Scientist: A tyrosine sits on a strand at the site in question, among leucines, isoleucines and arginines. The target is the RsmG family class I SAM-dependent methyltransferase from Neosynechococcus sphagnicola, and the binder is a nanobody.

Target sequence: MARLQHLQTTLQLKNLRPLVGRSEQVGQLPPHRGAYDLALVRAVGTASVCVEYALPLLRERGVAILYRGQWTGEDTTALAPVVEQLGGRITAIEAIVTPISQSIRHYVSLEKQRSTPADFPRAVGIPAKYPL

Starting nanobody: QVQLQESGGGLVQAGGSLRLSCKASGISPGPYVMTWYRQAPGKERELVALIEFGGLYATVDSVKGRFTISRDNVQNTVYLEMNNLKPEDTAVYYCNALDIFDDDDYWGQGTQVTVSS

A model of the two together, with the target as the first chain:
Amino acid sequence: MARLQHLQTTLQLKNLRPLVGRSEQVGQLPPHRGAYDLALVRAVGTASVCVEYALPLLRERGVAILYRGQWTGEDTTALAPVVEQLGGRITAIEAIVTPISQSIRHYVSLEKQRSTPADFPRAVGIPAKYPL
Amino acid sequence: QVQLQESGGGLVQAGGSLRLSCKASGISPGPYVMTWYRQAPGKERELVALIEFGGLYATVDSVKGRFTISRDNVQNTVYLEMNNLKPEDTAVYYCNALDIFDDDDYWGQGTQVTVSS
Repeated sequence: MARLQHLQTTLQLKNLRPLVGRSEQVGQLPPHRGAYDLALVRAVGTASVCVEYALPLLRERGVAILYRGQWTGEDTTALAPVVEQLGGRITAIEAIVTPISQSIRHYVSLEKQRSTPADFPRAVGIPAKYPL
Repeated sequence: QVQLQESGGGLVQAGGSLRLSCKASGISPGPYVMTWYRQAPGKERELVALIEFGGLYATVDSVKGRFTISRDNVQNTVYLEMNNLKPEDTAVYYCNALDIFDDDDYWGQGTQVTVSS
């Protein structure tokens, strides 16, 4: 009935396929690496971990949207080098008040601009334990 | 309270077209990912298409080129344009709004689409 997200969400613009697996493993697999136009990532761990999960999946000019809670200029400053290292650029940060919870939430939009280095995503568990 | 109302279903011959609408009330436009699902008799509910707040969208392969999802944030309405319908498209179509921040979703009541051969 209801779709439950356990750890993360990955979406495809042209092909919508449910996948079971860890983002670190999927991001290294040829059918998936660099294959997607859009990744929607619910907050799991730090923002740098979310970027390491999302950018390897995107093709050039693909978009990732991180759905985050509180977000400050310091968070942007900290994230920007990680996004650049992984082949992307932060393109937008938008705040919205959610109607039900009345919380301020943030969309952080990234664009893939070049290939993510082959070492990323790192092995299962490493991104969460040692965020970039 | 979030409420979703689907409309536009009906009986159509193969090759025909329908436009489904899903009007959302009780919520503002926001972080919701809007999705169409369908459920044929005796089958599990399956995802058909989705559209995110900024208008980026995707469809499953089986309807690619035939179905188009769109949203009108002024009207709080999501549409599914269904063209070149086939008997295998026969199902109850459900609209879903996913609050991606809270991992909660809301469902419409469904609208029946029947495609006769």

Colleague: That tyrosine is the target's Tyr67, numbering straight along each chain, with no antibody scheme. Every structure here is predicted, and the binding verdicts come from those structures, with nothing measured.

Scientist: Were the binder to carry p.Glu52Arg and p.Asp103Tyr, how would it fare against the start?

Colleague: Likely worse, so the start stays. Originally, Glu52 in CDR2 rests against target Leu40 and Ile65, while Asp103 in CDR3 forms a salt bridge with target Arg42. The candidate has no reliable pose. Crowding by the long arginine or loss of the charge pair could be responsible.

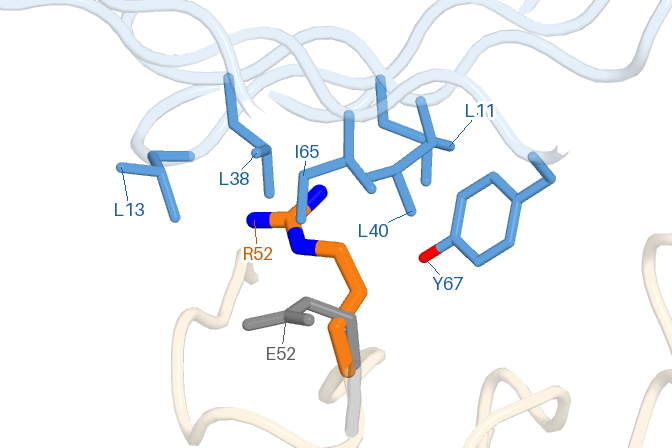
The p.Glu52Arg change laid onto the earlier pose near target Leu40 and Ile65, with the old side chain gray, the new one orange and target residues blue. Each close-up shows one of several predicted models, with close polar atoms joined by dashes; a bond that most other predictions lack is treated as absent in the text.

Scientist: True or false: with p.Pro31Ile and p.Phe101Asp, it binds less tightly than the start.

Colleague: True, by prediction. Pro31 in CDR1 lies against target Ile96 and Tyr107, and Phe101 in CDR3 against target Tyr67, Arg68 and Arg105. After the changes, the placement is uncertain. Aspartate might suit those arginines, but it cannot replace a broad aromatic surface. That loss is a plausible cause, though the isoleucine may contribute.

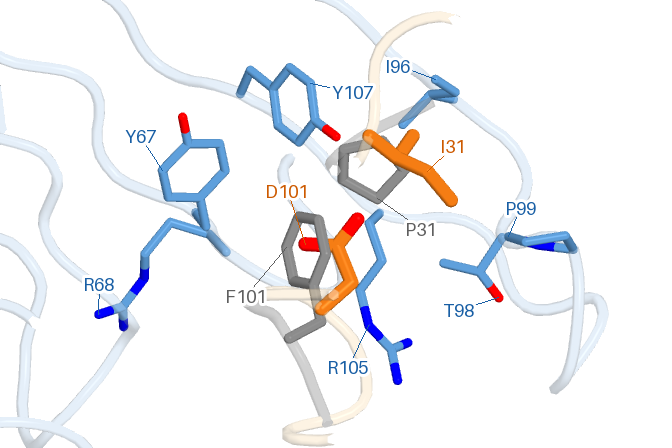
The p.Phe101Asp and p.Pro31Ile changes, with target Tyr67, Ile96, Arg105 and Tyr107.

Scientist: Does the p.Tyr57Phe candidate hold on more tightly?

Colleague: Seemingly not; its predicted grip stays similar. Tyr57 in CDR2 only grazes target Leu13, and phenylalanine makes no consistent contact as the pose shifts. The hydroxyl apparently matters little, and the start remains the best design so far.

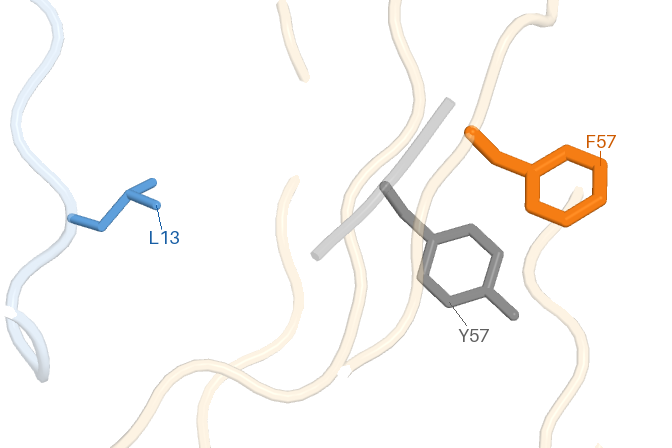
The p.Tyr57Phe change beside target Leu13.

Scientist: Does p.Pro31Tyr retain, exceed or fall short of the starting binding?

Colleague: It is predicted to exceed it, and becomes the best design so far. Where proline meets target Ile96 and Tyr107, tyrosine lies against target Pro99. Aromatic rings often stack well on proline. The binder's Phe53 also gains target Tyr67, and its Phe101 gains target Ile96, so some benefit may come from snugger packing nearby.

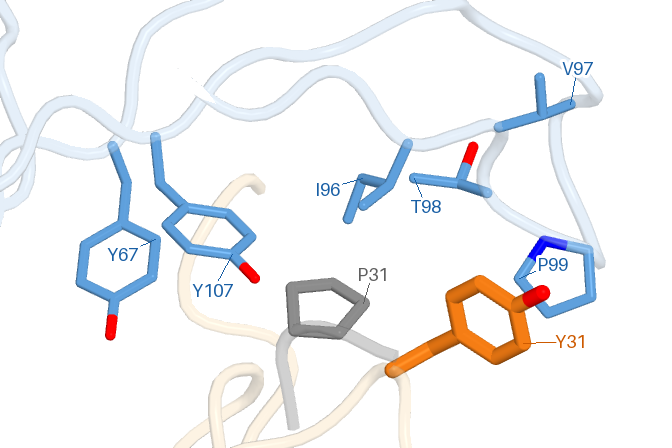
The p.Pro31Tyr change, with target Ile96, Pro99 and Tyr107.

Scientist: How would that design fare with p.Ala58Ser added?

Colleague: Likely on par, so the change is left out. Ala58 in CDR2 touches target Lys14. In a shifted pose, serine merely brushes target Asp37, and its hydroxyl brings no evident gain.

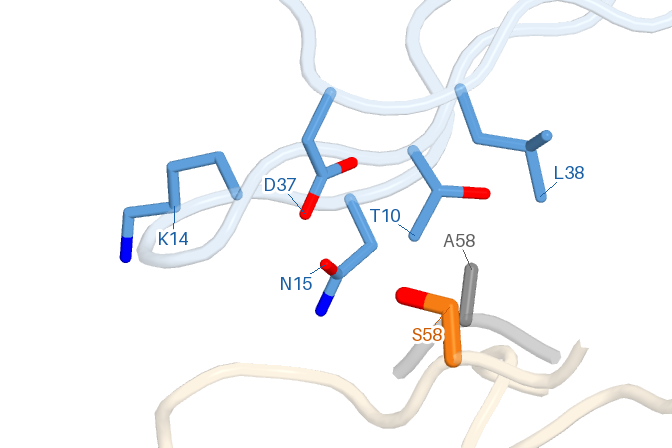
The p.Ala58Ser change near target Lys14 and Asp37.

Scientist: True or false: p.Val33Asn binds less tightly than the best design so far.

Colleague: True, and the predicted drop is large. Val33 in CDR1 sits against target Leu40, one hydrocarbon side chain on another. With asparagine, no convincing pose emerges. An amide there probably gives up water without finding good hydrogen-bond partners.

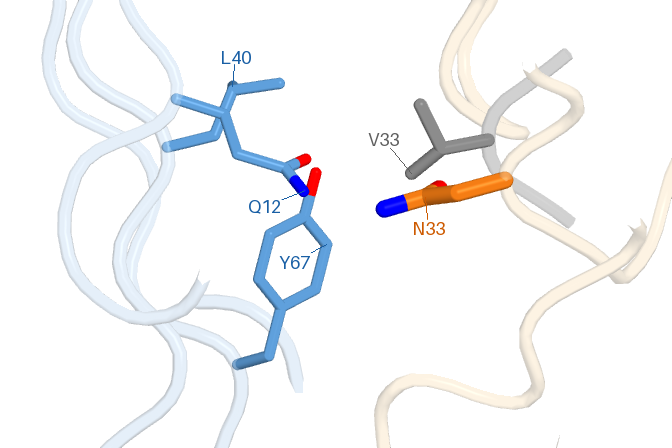
The p.Val33Asn change, with target Gln12, Leu40 and Tyr67.

Scientist: Do p.Gly54Asn and p.Ile100Leu together tighten the hold?

Colleague: Seemingly yes, in the models, and both are carried forward. Gly54 in CDR2 has no stable contact, while asparagine just reaches target Glu94. In CDR3, Ile100 touches target Tyr67; leucine, branching farther from the backbone, also reaches target Leu40.

The pose shifts too. The binder's Tyr31 gains target Thr98 and a backbone hydrogen bond to target Tyr107, though its Phe53 loses target Tyr67 and Ile96. Better hydrophobic coverage may explain the gain, but neither change can take sole credit.

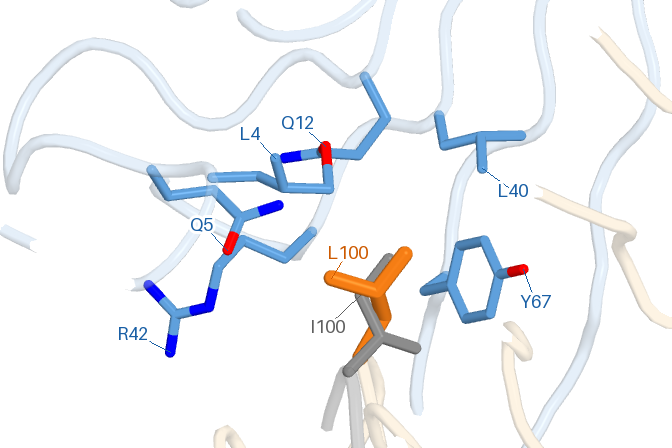
The p.Ile100Leu change, with target Leu40, Arg42 and Tyr67.

Scientist: With p.Glu52Phe and p.Phe53Met, is that binding retained, exceeded or not reached?

Colleague: The prediction falls far short. Beforehand, Glu52 contacts target Ile65, and Phe53 spans target Ile65, Glu94 and Tyr107. The candidate cannot be placed with confidence. A ring may be too bulky at 52, or flexible methionine may be a poor substitute for the flat ring at 53.

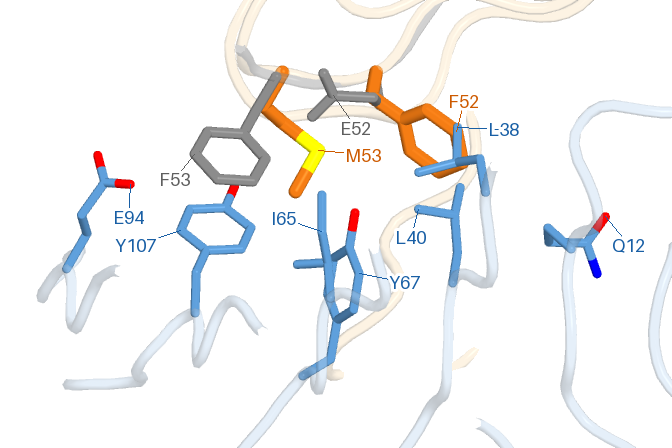
The p.Phe53Met and p.Glu52Phe changes laid onto the earlier pose, with target Leu40, Ile65, Glu94 and Tyr107.

Scientist: Were it to carry p.Tyr31Gly and p.Asp102Glu, how would it compare with the best design so far?

Colleague: Likely much worse. Tyr31 covers target Ile96, Thr98 and Pro99, whereas glycine only skims target Ile96 and Tyr107 in an altered pose. In CDR3, glutamate keeps Asp102's salt bridge to target Arg105 but loses its hydrogen bond to target Ser101. I suspect the missing ring most, although the changes come together.

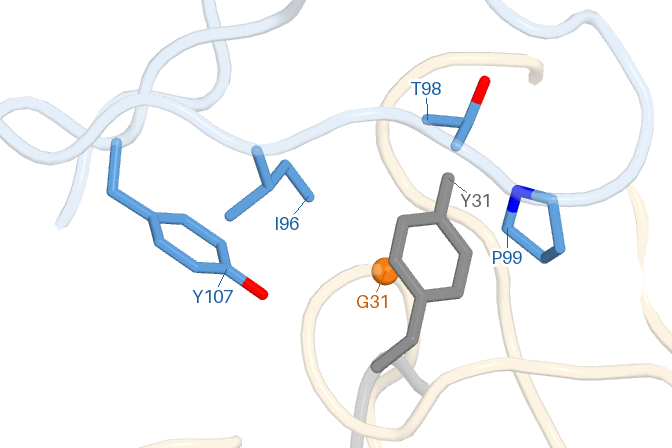
The p.Tyr31Gly change, with target Ile96, Thr98, Pro99 and Tyr107.

Scientist: True or false: p.Tyr32Leu with p.Phe101Glu weakens binding.

Colleague: True; the predicted weakening is severe. Tyr32 in CDR1 leans on target Pro99, and Phe101 nestles among target Tyr67, Ile96, Thr98, Arg105, His106 and Tyr107. No dependable pose remains. As with aspartate at 101, a charge probably fits this largely aromatic and aliphatic patch badly, though each acid comes with another change.

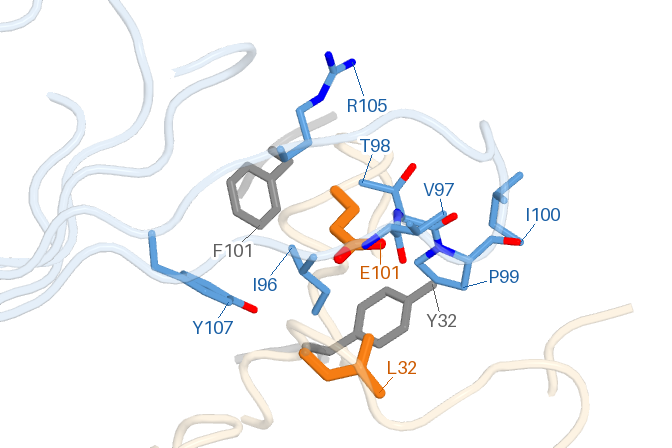
The p.Phe101Glu and p.Tyr32Leu changes laid onto the earlier pose, with target Ile96, Pro99, Arg105 and Tyr107.

Scientist: Does a candidate with p.Glu52Thr and p.Ala58Ser hold on more tightly?

Colleague: Seemingly yes, by a wide predicted margin, making it the best design so far. Glu52 touches target Ile65; the shorter, uncharged threonine meets both Leu40 and Ile65. Ala58 touches target Leu16; serine instead lies against target Lys14 and Leu38 and hydrogen-bonds to target Asp37. As the pose moves, the binder's Leu47 and Leu50 pick up target Lys14, while its Tyr31 loses the backbone hydrogen bond.

Removing a charge from a hydrophobic patch plausibly helps. Serine alone makes little difference in the earlier design, but may contribute in this pose.

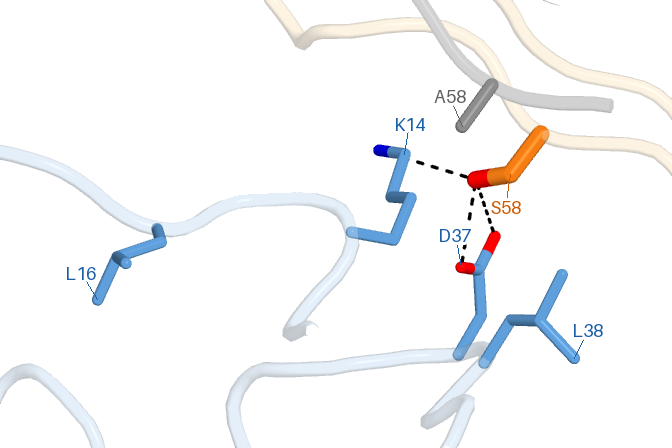
The p.Ala58Ser change, with target Lys14, Leu16, Asp37 and Leu38.

Scientist: Do p.Asp102Ser and p.Tyr106Arg retain, exceed or fall short of that binding?

Colleague: They are expected to retain it, and neither is adopted. Serine gives up Asp102's bonds to target Ser101 and Arg105 and only brushes target Arg42. In CDR3, Tyr106 grazes target Ile100, while arginine finds no lasting partner. The salt bridge looks dispensable, although new contacts from the binder's Ile27 to target Pro99 and Ile100 may compensate.

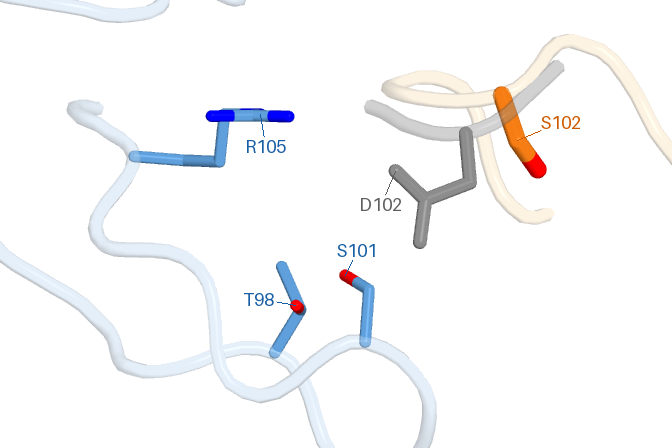
The p.Asp102Ser change, with target Thr98, Ser101 and Arg105.

Scientist: How would p.Phe53Asp fare against the best design so far?

Colleague: Likely far worse. Phenylalanine lies across target Ile65, Glu94 and Tyr107. Aspartate hydrogen-bonds to target Tyr67 and Tyr107, but the pose shifts and the binder's Tyr31 loses target Ile96 and Thr98. The new bonds apparently cannot repay the lost packing, and an acid may also be unwelcome near target Glu94.

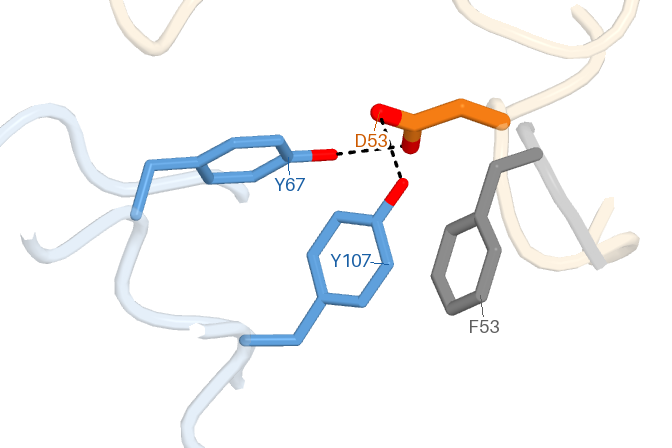
The p.Phe53Asp change with target Tyr67 and Tyr107, the old binder laid onto the new pose.

Scientist: True or false: p.Thr52Ala binds less tightly.

Colleague: False; predicted binding is roughly equal, and threonine stays. Alanine scarcely reaches target Leu40 and Ile65, which threonine contacts well. Meanwhile, the binder's Lys64 and Asp103 gain salt bridges to target Asp37 and Arg42, respectively. Being small and uncharged may matter more at 52 than threonine's particular shape, consistent with the arginine and phenylalanine candidates.

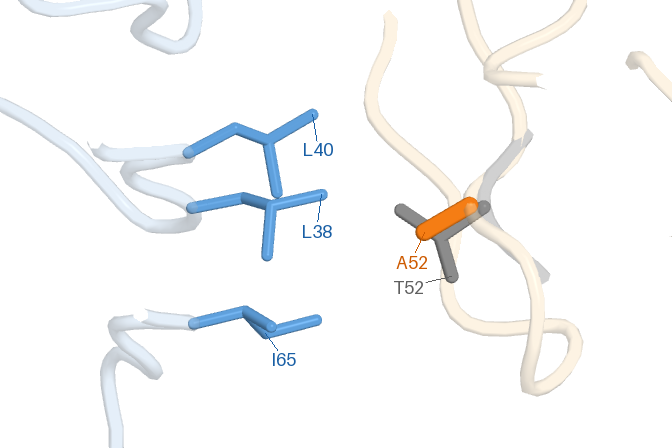
The p.Thr52Ala change, with target Leu38, Leu40 and Ile65.

Scientist: Does the candidate with p.Tyr31Glu and p.Asp102Tyr hold on more tightly?

Colleague: Seemingly not; its modelled grip loosens sharply. Glutamate keeps target Pro99 but loses Tyr31's contacts with target Ile96 and Thr98. Tyrosine at 102 trades the salt bridge for hydrogen bonds to target Thr98, Ser101, Ser103 and Arg105. The pose shifts, and the binder's Ser58 loses its bond to target Asp37. Losing the ring at 31 again seems a likely cause, though bulk at 102 could share the blame.

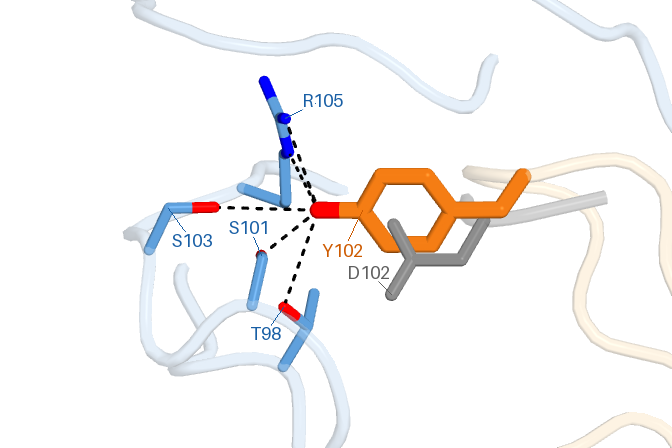
The p.Asp102Tyr change, with target Thr98, Ser101, Ser103 and Arg105.

Scientist: Which design is best overall?

Colleague: The one carrying p.Pro31Tyr, p.Glu52Thr, p.Gly54Asn, p.Ala58Ser and p.Ile100Leu. Its interface is confidently modelled, and it is predicted to bind far better than the start.

Final nanobody: QVQLQESGGGLVQAGGSLRLSCKASGISPGYYVMTWYRQAPGKERELVALITFNGLYSTVDSVKGRFTISRDNVQNTVYLEMNNLKPEDTAVYYCNALDLFDDDDYWGQGTQVTVSS

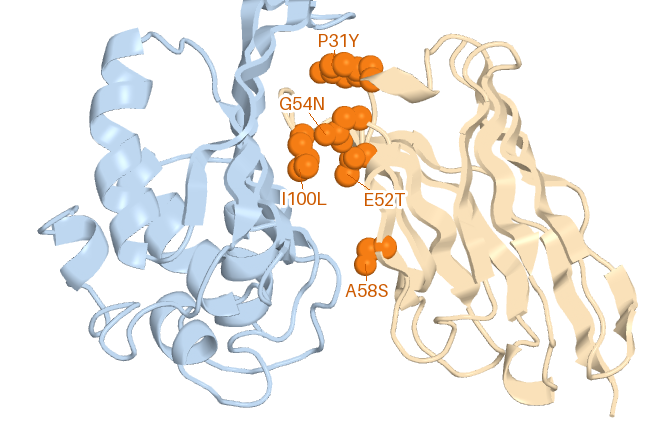
The whole final complex, with the target pale blue, the binder pale orange and side chains that differ from the start as orange spheres.

Scientist: So what does this target want from a binder?

Colleague: The predictions favor hydrophobic coverage of its strands and the adjoining loop. That means binder aromatics at 31, against target Ile96, Thr98 and Pro99; at 53, against target Ile65 and Tyr107; and at 101, among target Tyr67, Ile96 and Tyr107. Around target Leu40, they favor valine at binder position 33, a small uncharged residue at 52 and, less certainly, leucine at 100. Binder Ser58 can hydrogen-bond to target Asp37, while positions 57, 102 and 106 tolerate some change.

They argue against asparagine at 33 and aspartate at 53. On the evidence of paired changes, they also disfavor acids at 31 or 101, glycine at 31 and bulk at 52. Extra hydrogen bonds do not appear to make up for lost aromatic packing.